Reading a Binder Interface, One Mutation at a Time

The target is a phosphoesterase from a Spirochaetota bacterium; the sequence shown may be one domain of it.

Target sequence: MKVLVVSDSHGNIQKLKNIIETEKSFDYLIHCGDGINDLIHVVIPRDVPVITVCGNIDRARGIVGKTWLVETIGGYTFFITHGDEFGAHHDITGVWSEAKRLGCDIACFGHTHKAMNEQTSPYMFNPGAAQSGMYGVINISNNLMCQLKRV

Starting binder sequence, the first parent: MTREELFELIDSEEFQEKLGRIFRIPKDLLPLIKEYLRKKVENGEEYEDIGELIEEVFRFLREYERRRRQ

Predicted complex (target, then binder):
């Protein structure tokens, strides 16, 4: 099972298209906020679930939606947030603490524009900014294998 | 965007599906959003791009939520 993770696309539609085209196929798409409307411009396979959360820029544009979610994907519990409401720009403790409190296996977040791939408990994963061509791939089998990639 | 381009976009099943998927809009609201946007265009509202149309969608949703309150 393959999960494509993007965040902070900030209107760079071409980078977002390149990311999707490079990966060709995936079972889930996660957008961790700040540019979720950019997904309207890209082709996403109809059978692929799309999971989005609102970041601070999305809210500033008047977009309404959840700022965090808990999703079960491939038997793992994902805490998905932009991270800004948990203080991610200072440090990751807020995101980590909330994911742990909710009993999640992994936190996927954005906001900082700084990629993170830390195999802690819970796992801490930030794909970096799609605006810059950074993204993540999570392969789920008997475990989680998280990769940071760039286009 | 031209009026014809806007009507084609608003009426497309792909656009309606994407609204639901990307913004997690309840399925039963999608027909209401479609009719709202059609009326805006019919009444002469102009939109430069899809982004402006999305902003209009959220104006509808905010008003819809306001009216639902008791």
């Amino acid at each position: 099972m393959k999960v494509l993770v993007v965040s902070d696309s900030h209107g760079n539609i071409q980078k977002l298209k390149n990311i999707i085209e490079t990966e060709k196929s995936f079972d889930y798409l996660i957008h961790c906020g700040d540019g979720i409307n950019d997904l309207i411009h890209v082709v996403i396979p109809r059978d692929v679930p799309v999971i989005t959360v609102c970041g601070n820029i999305d809210r500033a544009r008047g977009i309404v939606g959840k700022t965090w979610l808990v999703e079960t994907i491939g038997g793992y519990t994902f805490f998905i947030t932009h991270g800004d409401e948990f203080g991610a720009h200072h440090d990751i403790t807020g995101v980590w603490s909330e994911a742990k409190r909710l009993g999640c296996d992994i936190a996927c977040f954005g906001h900082t524009h700084k990629a993170m791939n830390e195999q802690t408990s819970p796992y801490m994963f930030n794909p970096g900014a799609a605006q810059s061509g950074m993204y993540g791939v999570i392969n789920i089998s008997n475990n989680l294998m998280c990769q940071l990639k760039r286009v | 965007m031209t009026r014809e381009e806007l009507f084609e976009l608003i009426d497309s099943e792909e656009f309606q599906e994407k609204l639901g998927r990307i913004f997690r809009i309840p399925k039963d609201l999608l027909p209401l959003i479609k009719e709202y946007l059609r009326k805006k265009v019919e009444n002469g509202e102009e939109y430069e791009d899809i982004g402006e149309l999305i902003e209009e969608v959220f104006r509808f949703l905010r008003e819809y939520e306001r009216r639902r309150r008791q």

Every structure and every binding outcome here is computed, not measured, so whether any of these designs really binds is unknown.

1. Claim: the Phe58Tyr design is a better binder than the parent. Agree or disagree? Prediction: Disagree; it binds far worse. Position 58 lies on the binder's helix 4, where the parent's Phe58 packs against the target's Gly62, Ile63 and Val64. The model cannot place Tyr58 with any certainty, so no new contacts can be read. Perhaps the added hydroxyl is poorly accommodated there. The parent stays the same.

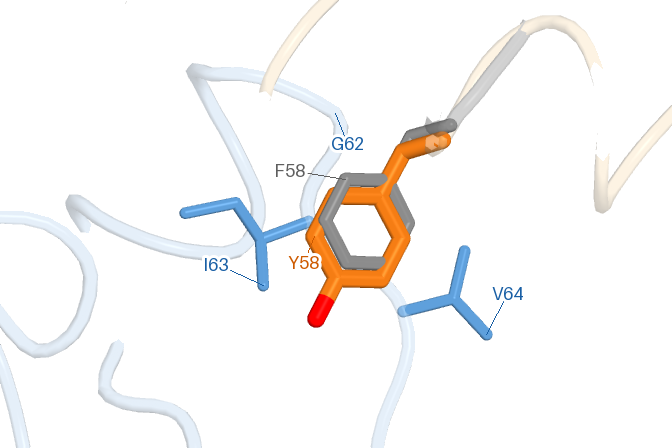
Close-up of Phe58Tyr, with the old side chain in gray, the new one in orange and the target's Gly62, Ile63 and Val64 in blue. Dashes in these pictures mark polar contacts in a single prediction; the description keeps to bonds found in a majority of the models.

2. Is the design carrying Arg21Ile, Phe23Val and Glu55Trp worse at binding the target than the parent? Prediction: Yes, it is far worse. In the parent, helix 2 supplies Arg21, which packs on the target's Ile44 and hydrogen-bonds to the backbone of Pro45 and Val48, and Phe23, which packs on Ile36, Asn37 and Ile63. Glu55, on helix 4, forms a salt bridge with the target's Arg61. None of the three replacements settles into a trustworthy position. Isoleucine and tryptophan cannot replace the lost charges, but the mutations come together, so the blame cannot be divided. The parent is kept.

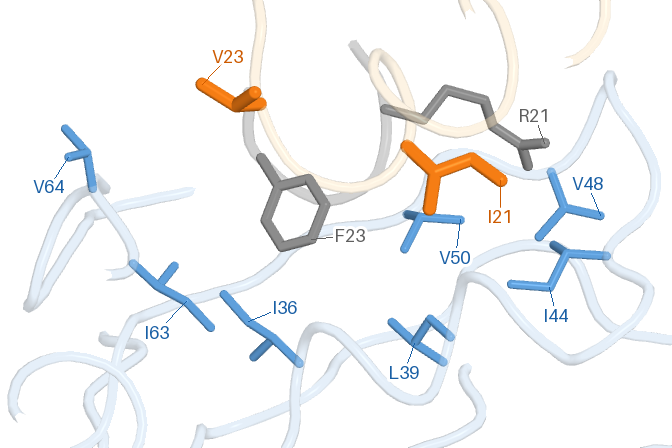
Close-up of Arg21Ile and Phe23Val, with the target's Ile36, Leu39, Ile44, Val48, Val50, Ile63 and Val64.

3. If Glu17Gln, Phe23Leu and Gly51Ser were the only differences from the parent, would binding remain the same? Prediction: No, it would decrease. On helix 2, Gln17 loses the salt bridge that Glu17 makes with the target's Arg46, as expected for an uncharged side chain. Leu23 touches Asn37 and Ile40 but gives up Ile36 and Ile63. On helix 4, Ser51 gains a hydrogen bond to the target's His41. Elsewhere, the binder's Arg24 gains a hydrogen bond to the backbone of Val50, while Lys18 loses one to the backbone of Val42. The separate effects remain unresolved, and the parent does not change.

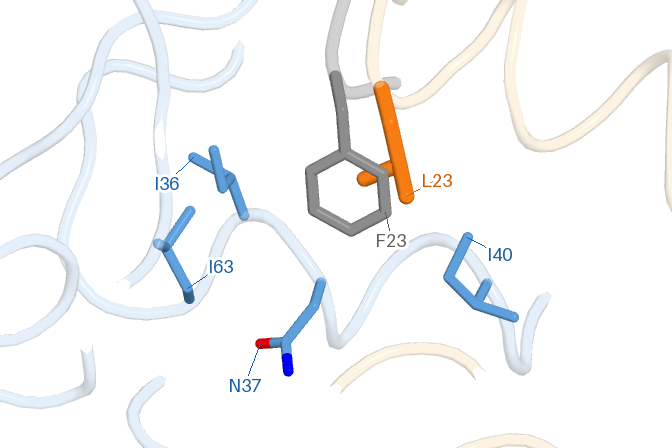
Close-up of Phe23Leu, with the target's Ile36, Asn37, Ile40 and Ile63.

4. How would Phe58Leu change the interaction with the target? Prediction: It would weaken it greatly. This single mutation returns to helix 4, where Phe58 covers the target's Gly62, Ile63 and Val64. Leu58 is greasy too, yet its placement is too uncertain to interpret. Leucine has no aromatic ring, which may matter on this patch. The parent keeps Phe58.

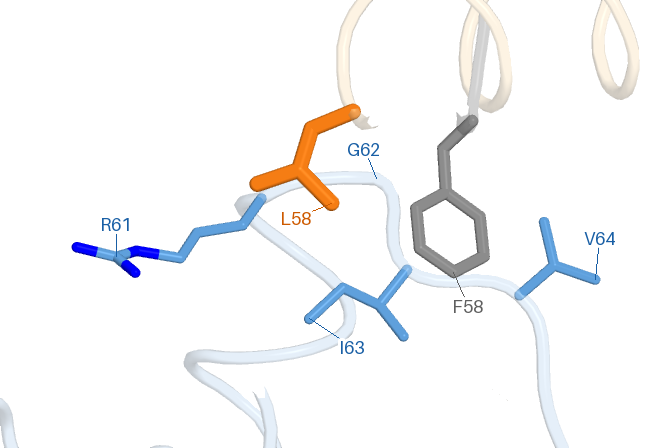
Close-up of Phe58Leu, with the target's Arg61, Gly62, Ile63 and Val64.

5. Predict the direction in which Phe58His shifts affinity for the target. Prediction: Upward; affinity likely rises by a large margin. His58 still packs on the target's Ile63 and adds a hydrogen bond to the backbone of Val64, while the binder's neighboring Leu61 now packs on Val64. Histidine is aromatic and polar, which probably suits a site offering both a greasy surface and exposed backbone. Tyrosine shares those traits but fails here, so size or shape may count as well. His58 is carried into the new parent.

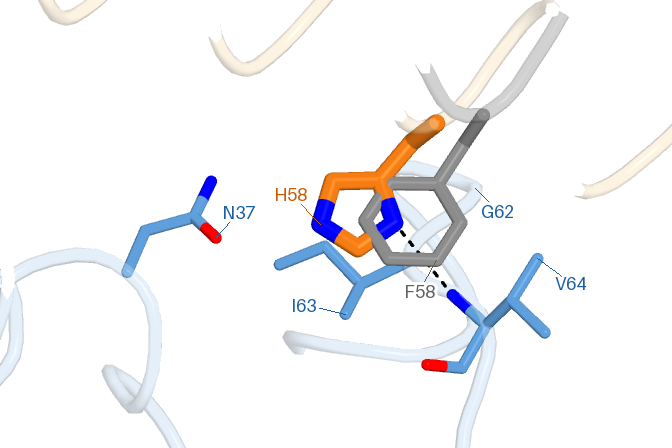
Close-up of Phe58His, with the target's Asn37, Gly62, Ile63 and Val64.

6. Does the design with Arg21Leu, Arg24Lys and Gly51Val retain, exceed or fall short of the parent's binding? Prediction: It falls far short. Arg21, on helix 2, packs on the target's Ile44 and Val50 and hydrogen-bonds to the backbone of Pro45 and Val48; Leu21 keeps only Val50. In the loop that follows, Lys24 swaps Arg24's salt bridge with Glu71 and packing on Leu69 for a hydrogen bond to the backbone of Val50. Val51, on helix 4, makes only slight contact with the target. Phe23 gains Ile63, but Arg62 loses its packing on Val64. Leucine cannot make arginine's polar contacts, a likely part of the loss, though the mutations are not separated. The parent stands.

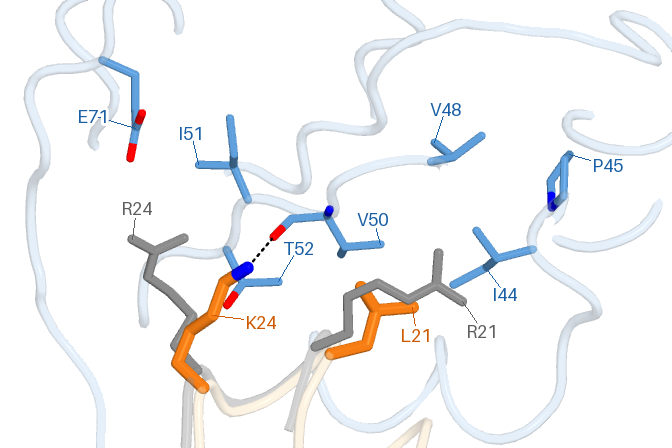
Close-up of Arg21Leu and Arg24Lys, with the target's Ile44, Pro45, Val48, Val50, Ile51, Thr52 and Glu71.

7. Claim: the design with Lys18Leu, Leu61Ala and Arg62Ser is a better binder than the parent. Agree or disagree? Prediction: Disagree; it binds far worse. On helix 2, Leu18 still packs on the target's Ile40 but loses Lys18's hydrogen bonds to the backbone of Ile40 and Val42. On helix 4, Ala61 still reaches Val64, while Ser62 loses Arg62's hydrogen bond to the backbone of Gly62 and nearly all its packing. His58 also loses its hydrogen bond. Glu17 regains a salt bridge with Arg46, evidently too little to compensate. Two long, charged side chains disappear at once, so their shares cannot be told apart. The parent is retained.

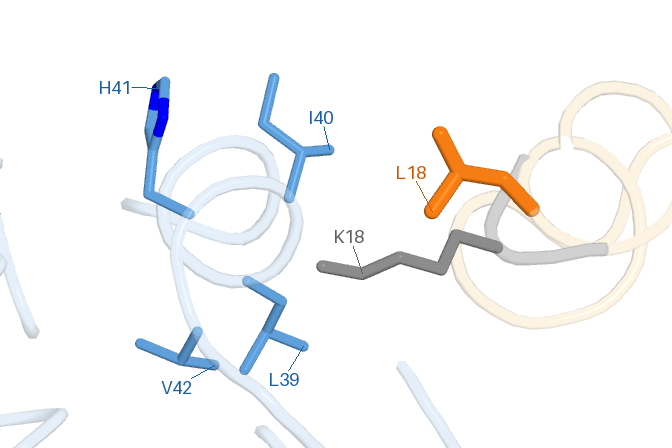
Close-up of Lys18Leu, with the target's Leu39, Ile40, His41 and Val42.

8. Is the design with Glu13Thr and Arg62Lys worse at binding the target than the parent? Prediction: Yes, it is far worse. Glu13, on helix 2, makes only marginal contact with the target's Arg46, and Thr13 makes none that lasts. On helix 4, Lys62 keeps the packing on Gly62 and Val64 but loses Arg62's hydrogen bond to the backbone of Gly62. Lysine matches arginine's charge but not its broader hydrogen-bonding group, which may contribute. Losing a negative charge near Arg46 may also hurt. The parent is unchanged.

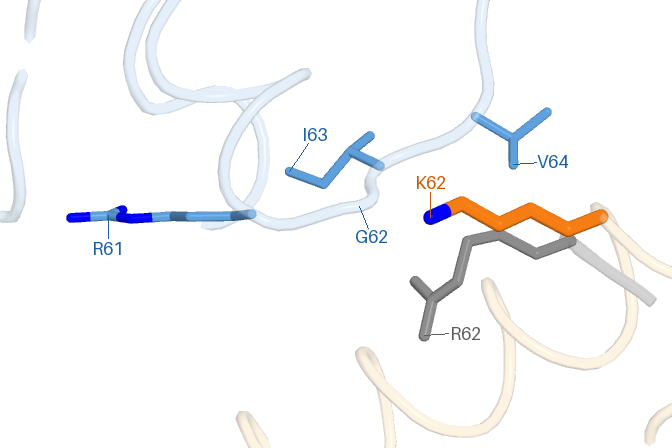
Close-up of Arg62Lys, with the target's Arg61, Gly62, Ile63 and Val64.

9. If Arg24Gly, Ile50Leu and Gly51Tyr were the only differences from the parent, would binding remain the same? Prediction: No, it would increase. Gly24 abandons the loop's contacts with the target's Leu69 and Glu71. On helix 4, however, Leu50 packs on His41 as well as Ile40, and Tyr51 packs on Asn37 and His41 and hydrogen-bonds to Asp38, where Gly51 has almost nothing to offer. Phe23 also gains Ile63. Tyrosine's ring and hydroxyl plausibly suit this mixed surface, but the gain belongs to the set. All three mutations enter the new parent.

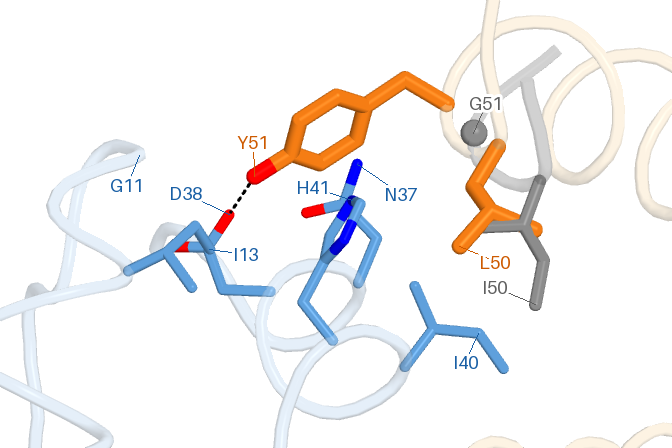
Close-up of Gly51Tyr and Ile50Leu, with the target's Gly11, Ile13, Asn37, Asp38, Ile40 and His41.

10. How would Leu50Trp and Leu61Ala together change the interaction with the target? Prediction: They would weaken it greatly. Both positions are on helix 4, and both replacements keep their direct contacts: Trp50 with the target's Ile40 and His41, Ala61 with Val64. The losses appear nearby, as Phe15 leaves Ile40 and His58 leaves Val64. Tryptophan's bulk may disturb its neighbors, but Leu61Ala cannot be excluded as a cause. The parent keeps both leucines.

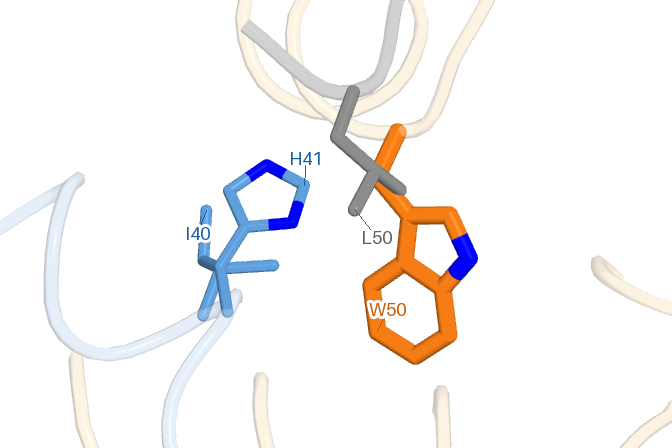
Close-up of Leu50Trp, with the target's Ile40 and His41.

11. Predict the direction in which Leu19Phe and Tyr51Phe together shift affinity for the target. Prediction: Downward; affinity likely drops sharply. Leu19, on helix 2, only grazes the target's Ile40, and Phe19 finds no stable contact. On helix 4, Phe51 still packs on His41 but loses Asn37 and the hydrogen bond to Asp38, which a side chain without a hydroxyl cannot make. Phe15 also leaves Ile40, while Phe23 reaches it. The pair leaves each mutation's share open, and the parent remains.

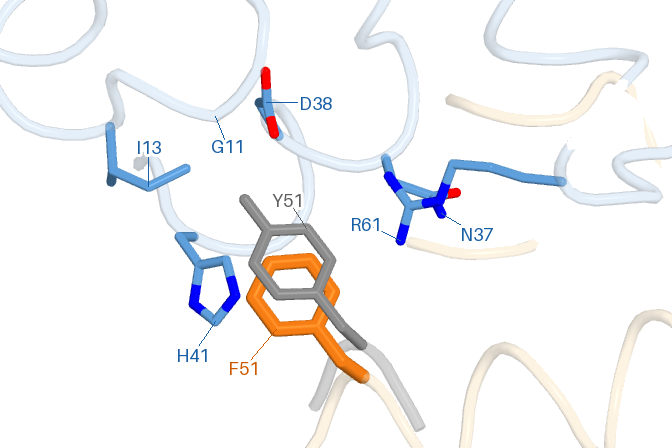
Close-up of Tyr51Phe, with the target's Gly11, Ile13, Asn37, Asp38, His41 and Arg61.

12. Does the design with Leu19Ile, Ile22Leu and Phe23Tyr retain, exceed or fall short of the parent's binding? Prediction: It falls far short. All three mutations are on helix 2. Leu22 preserves Ile22's packing on the target's Leu39 and Ile40 and its backbone hydrogen bond to Thr52. Tyr23 keeps Ile36 and Ile63 and hydrogen-bonds to Asn37, while Ile19 has no steady contact. Farther away, Phe15 loses Ile40, Leu50 loses His41, and Tyr51 exchanges Asp38 for His41. The direct contacts look healthy, so they do not explain the size of the drop. The parent holds.

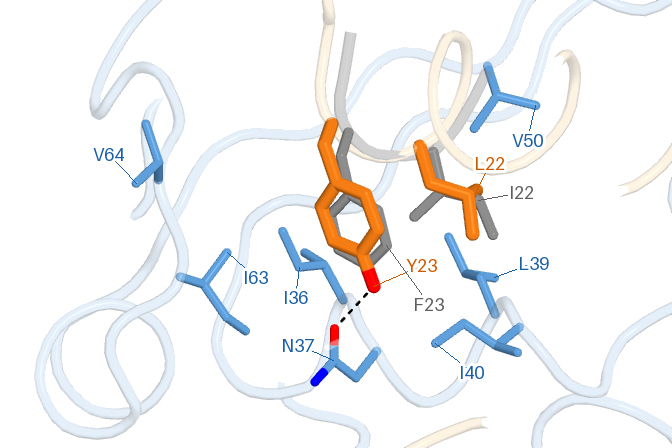
Close-up of Phe23Tyr and Ile22Leu, with the target's Ile36, Asn37, Leu39, Ile40, Val50, Ile63 and Val64.

13. Claim: the Tyr51Phe design is a better binder than the parent. Agree or disagree? Prediction: Disagree; it binds worse. Here the mutation stands alone. Phe51 retains the packing on the target's Asn37 and His41, and what disappears is the hydrogen bond to Asp38. The hydroxyl therefore probably earns its place. The drop is smaller than when Leu19Phe accompanies it, suggesting that Leu19Phe does harm too. The parent keeps Tyr51.

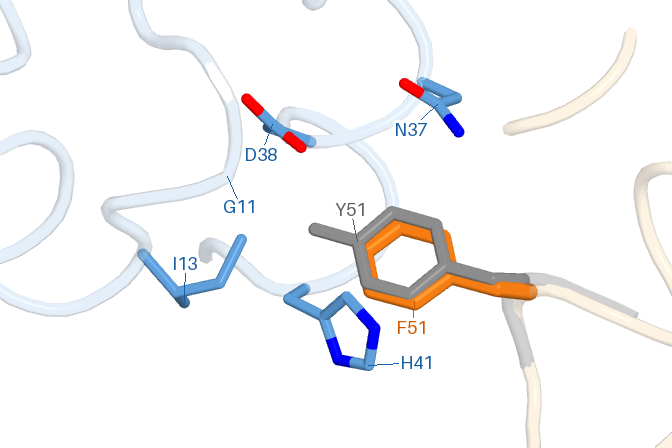
Close-up of Tyr51Phe on its own, with the target's Gly11, Ile13, Asn37, Asp38 and His41.

14. Is the design with Glu17Asp and Ile54Val worse at binding the target than the parent? Prediction: No, it is better. On helix 2, Glu17 has only a faint contact with the target's Arg46, and the shorter Asp17 has no steady one. On helix 4, Val54 packs on Ile40 just as Ile54 does. Ile22 gains Ile44, while Arg21 loses its packing on Arg46. These small changes do not clearly account for the improvement, and neither mutation can claim it. Both join the new parent.

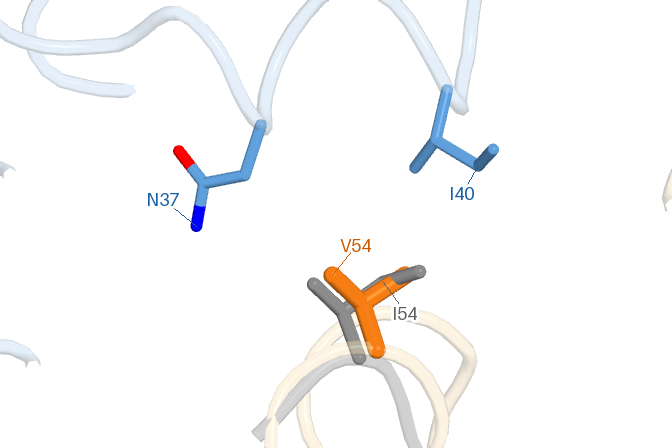
Close-up of Ile54Val, with the target's Asn37 and Ile40.

15. If Arg21His were the only difference from the parent, would binding remain the same? Prediction: No, it would decrease greatly. On helix 2, His21 packs on the target's Ile44, Arg46 and Val50 and keeps the hydrogen bond to the backbone of Val48, but loses the one to Pro45. Phe15 and Ile22 both come away from Ile40. Histidine is shorter than arginine, and probably cannot serve both backbone sites. The parent keeps Arg21.

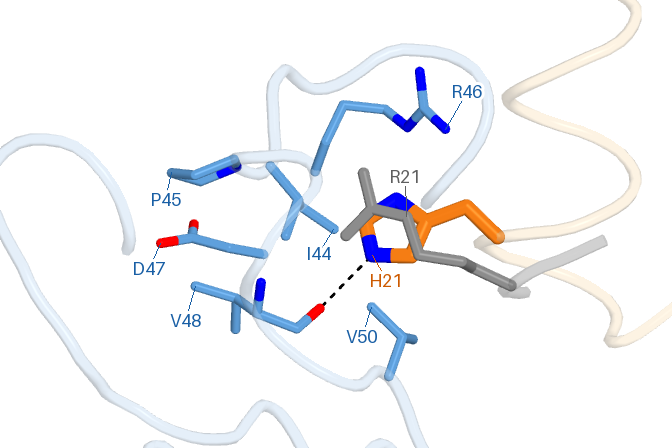
Close-up of Arg21His, with the target's Ile44, Pro45, Arg46, Asp47, Val48 and Val50.

16. How would Ile22Val and Phe23Val together change the interaction with the target? Prediction: They would weaken it greatly. On helix 2, Val22 still packs on the target's Leu39 and Ile40 but loses Ile44 and the backbone hydrogen bond to Thr52. Val23 gives up Ile36, Asn37 and Ile63 for a slight touch on Ile40. Phe15 and His58 also lose packing. Both new side chains are smaller, so they likely cover less greasy surface. The parent is left as it is.

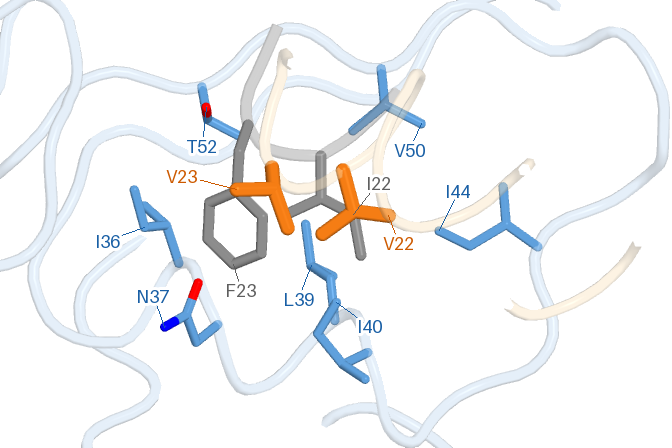
Close-up of Ile22Val and Phe23Val, with the target's Ile36, Asn37, Leu39, Ile40, Ile44, Val50 and Thr52.

17. Predict the direction in which Arg21Val and Phe23Pro together shift affinity for the target. Prediction: Downward; affinity likely drops sharply. The parent's Arg21 hydrogen-bonds to the backbone of the target's Pro45 and Val48, and Phe23 packs on Ile36, Asn37 and Ile63. Neither replacement is placed reliably. Proline tends to disrupt helices, and valine lacks arginine's charge and reach; either could contribute. The parent persists.

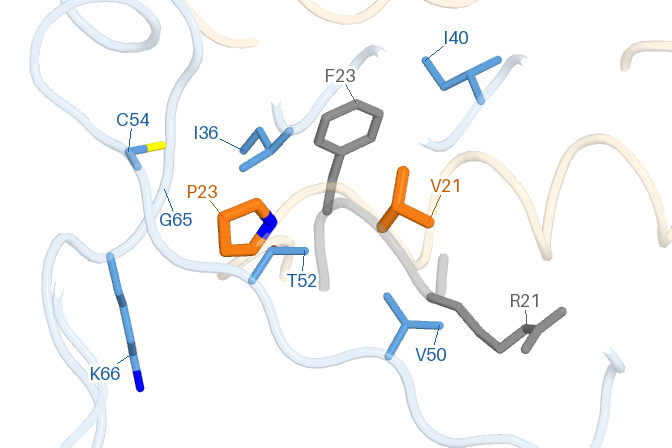
Close-up of Phe23Pro and Arg21Val, with the target's Ile36, Ile40, Val50, Thr52, Cys54, Gly65 and Lys66.

18. Does the Phe15Ala design retain, exceed or fall short of the parent's binding? Prediction: It falls far short. Phe15, on helix 2, packs on the target's Ile40, and Ala15 has no steady contact. Lys18 gains a hydrogen bond to the backbone of Leu39 and Phe23 reaches Ile40, but neither makes up the loss. Alanine is probably too small to fill the space. The parent keeps Phe15.

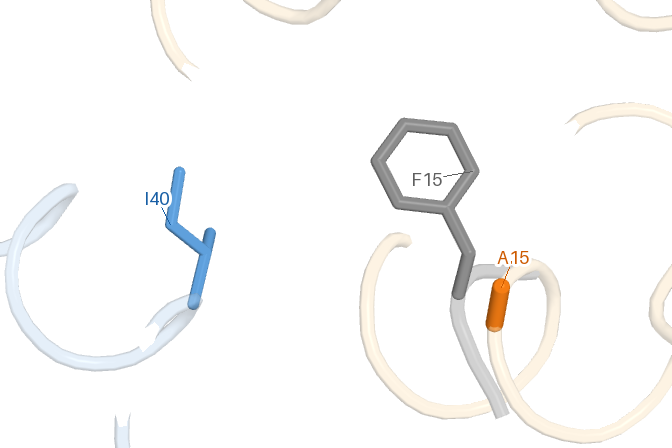
Close-up of Phe15Ala, with the target's Ile40.

The best design overall is the parent formed in design 14, predicted to bind far better than the start. It carries Glu17Asp, Arg24Gly, Ile50Leu, Gly51Tyr, Ile54Val and Phe58His.

Final binder sequence: MTREELFELIDSEEFQDKLGRIFGIPKDLLPLIKEYLRKKVENGEEYEDLYELVEEVHRFLREYERRRRQ

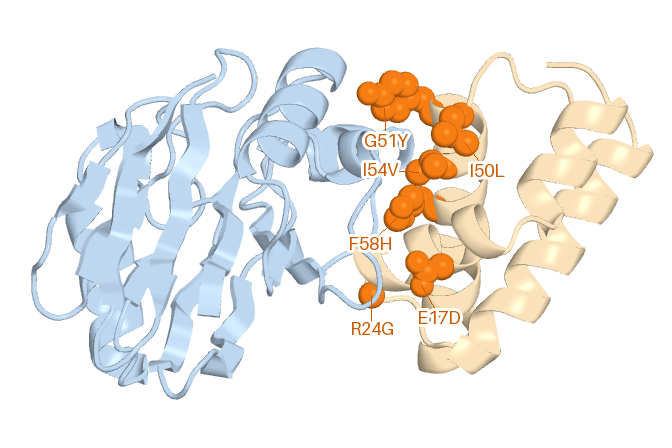
The whole final complex, with the target in pale blue, the binder in pale orange and the side chains that differ from the start as orange spheres.

What does this target want from a binder? The predictions favor two helices that combine greasy packing with polar side chains reaching exposed backbone. On helix 2, Phe15 should stay large, since alanine alone is costly. Arg21 should stay arginine: histidine alone fails, and isoleucine, leucine and valine fail in combinations. Phe23 looks best kept, although its replacements were never tested alone; the same caution applies to Ile22 and Lys18.

On helix 4, position 58 favors histidine over phenylalanine, tyrosine or leucine, each compared singly. Position 51 favors tyrosine, whose hydroxyl appears useful beside the target's Asp38. Leucine at 50 and valine at 54 belong to improved sets, so their own value is uncertain. Arg62 seems worth keeping, though lysine and serine were tried only alongside other mutations. The loop arginine at 24 appears dispensable within the set that removed it. Above all, the predictions advise against trimming the large greasy side chains or trading Arg21 for something shorter or uncharged, and they warn that a preserved contact does not guarantee preserved binding.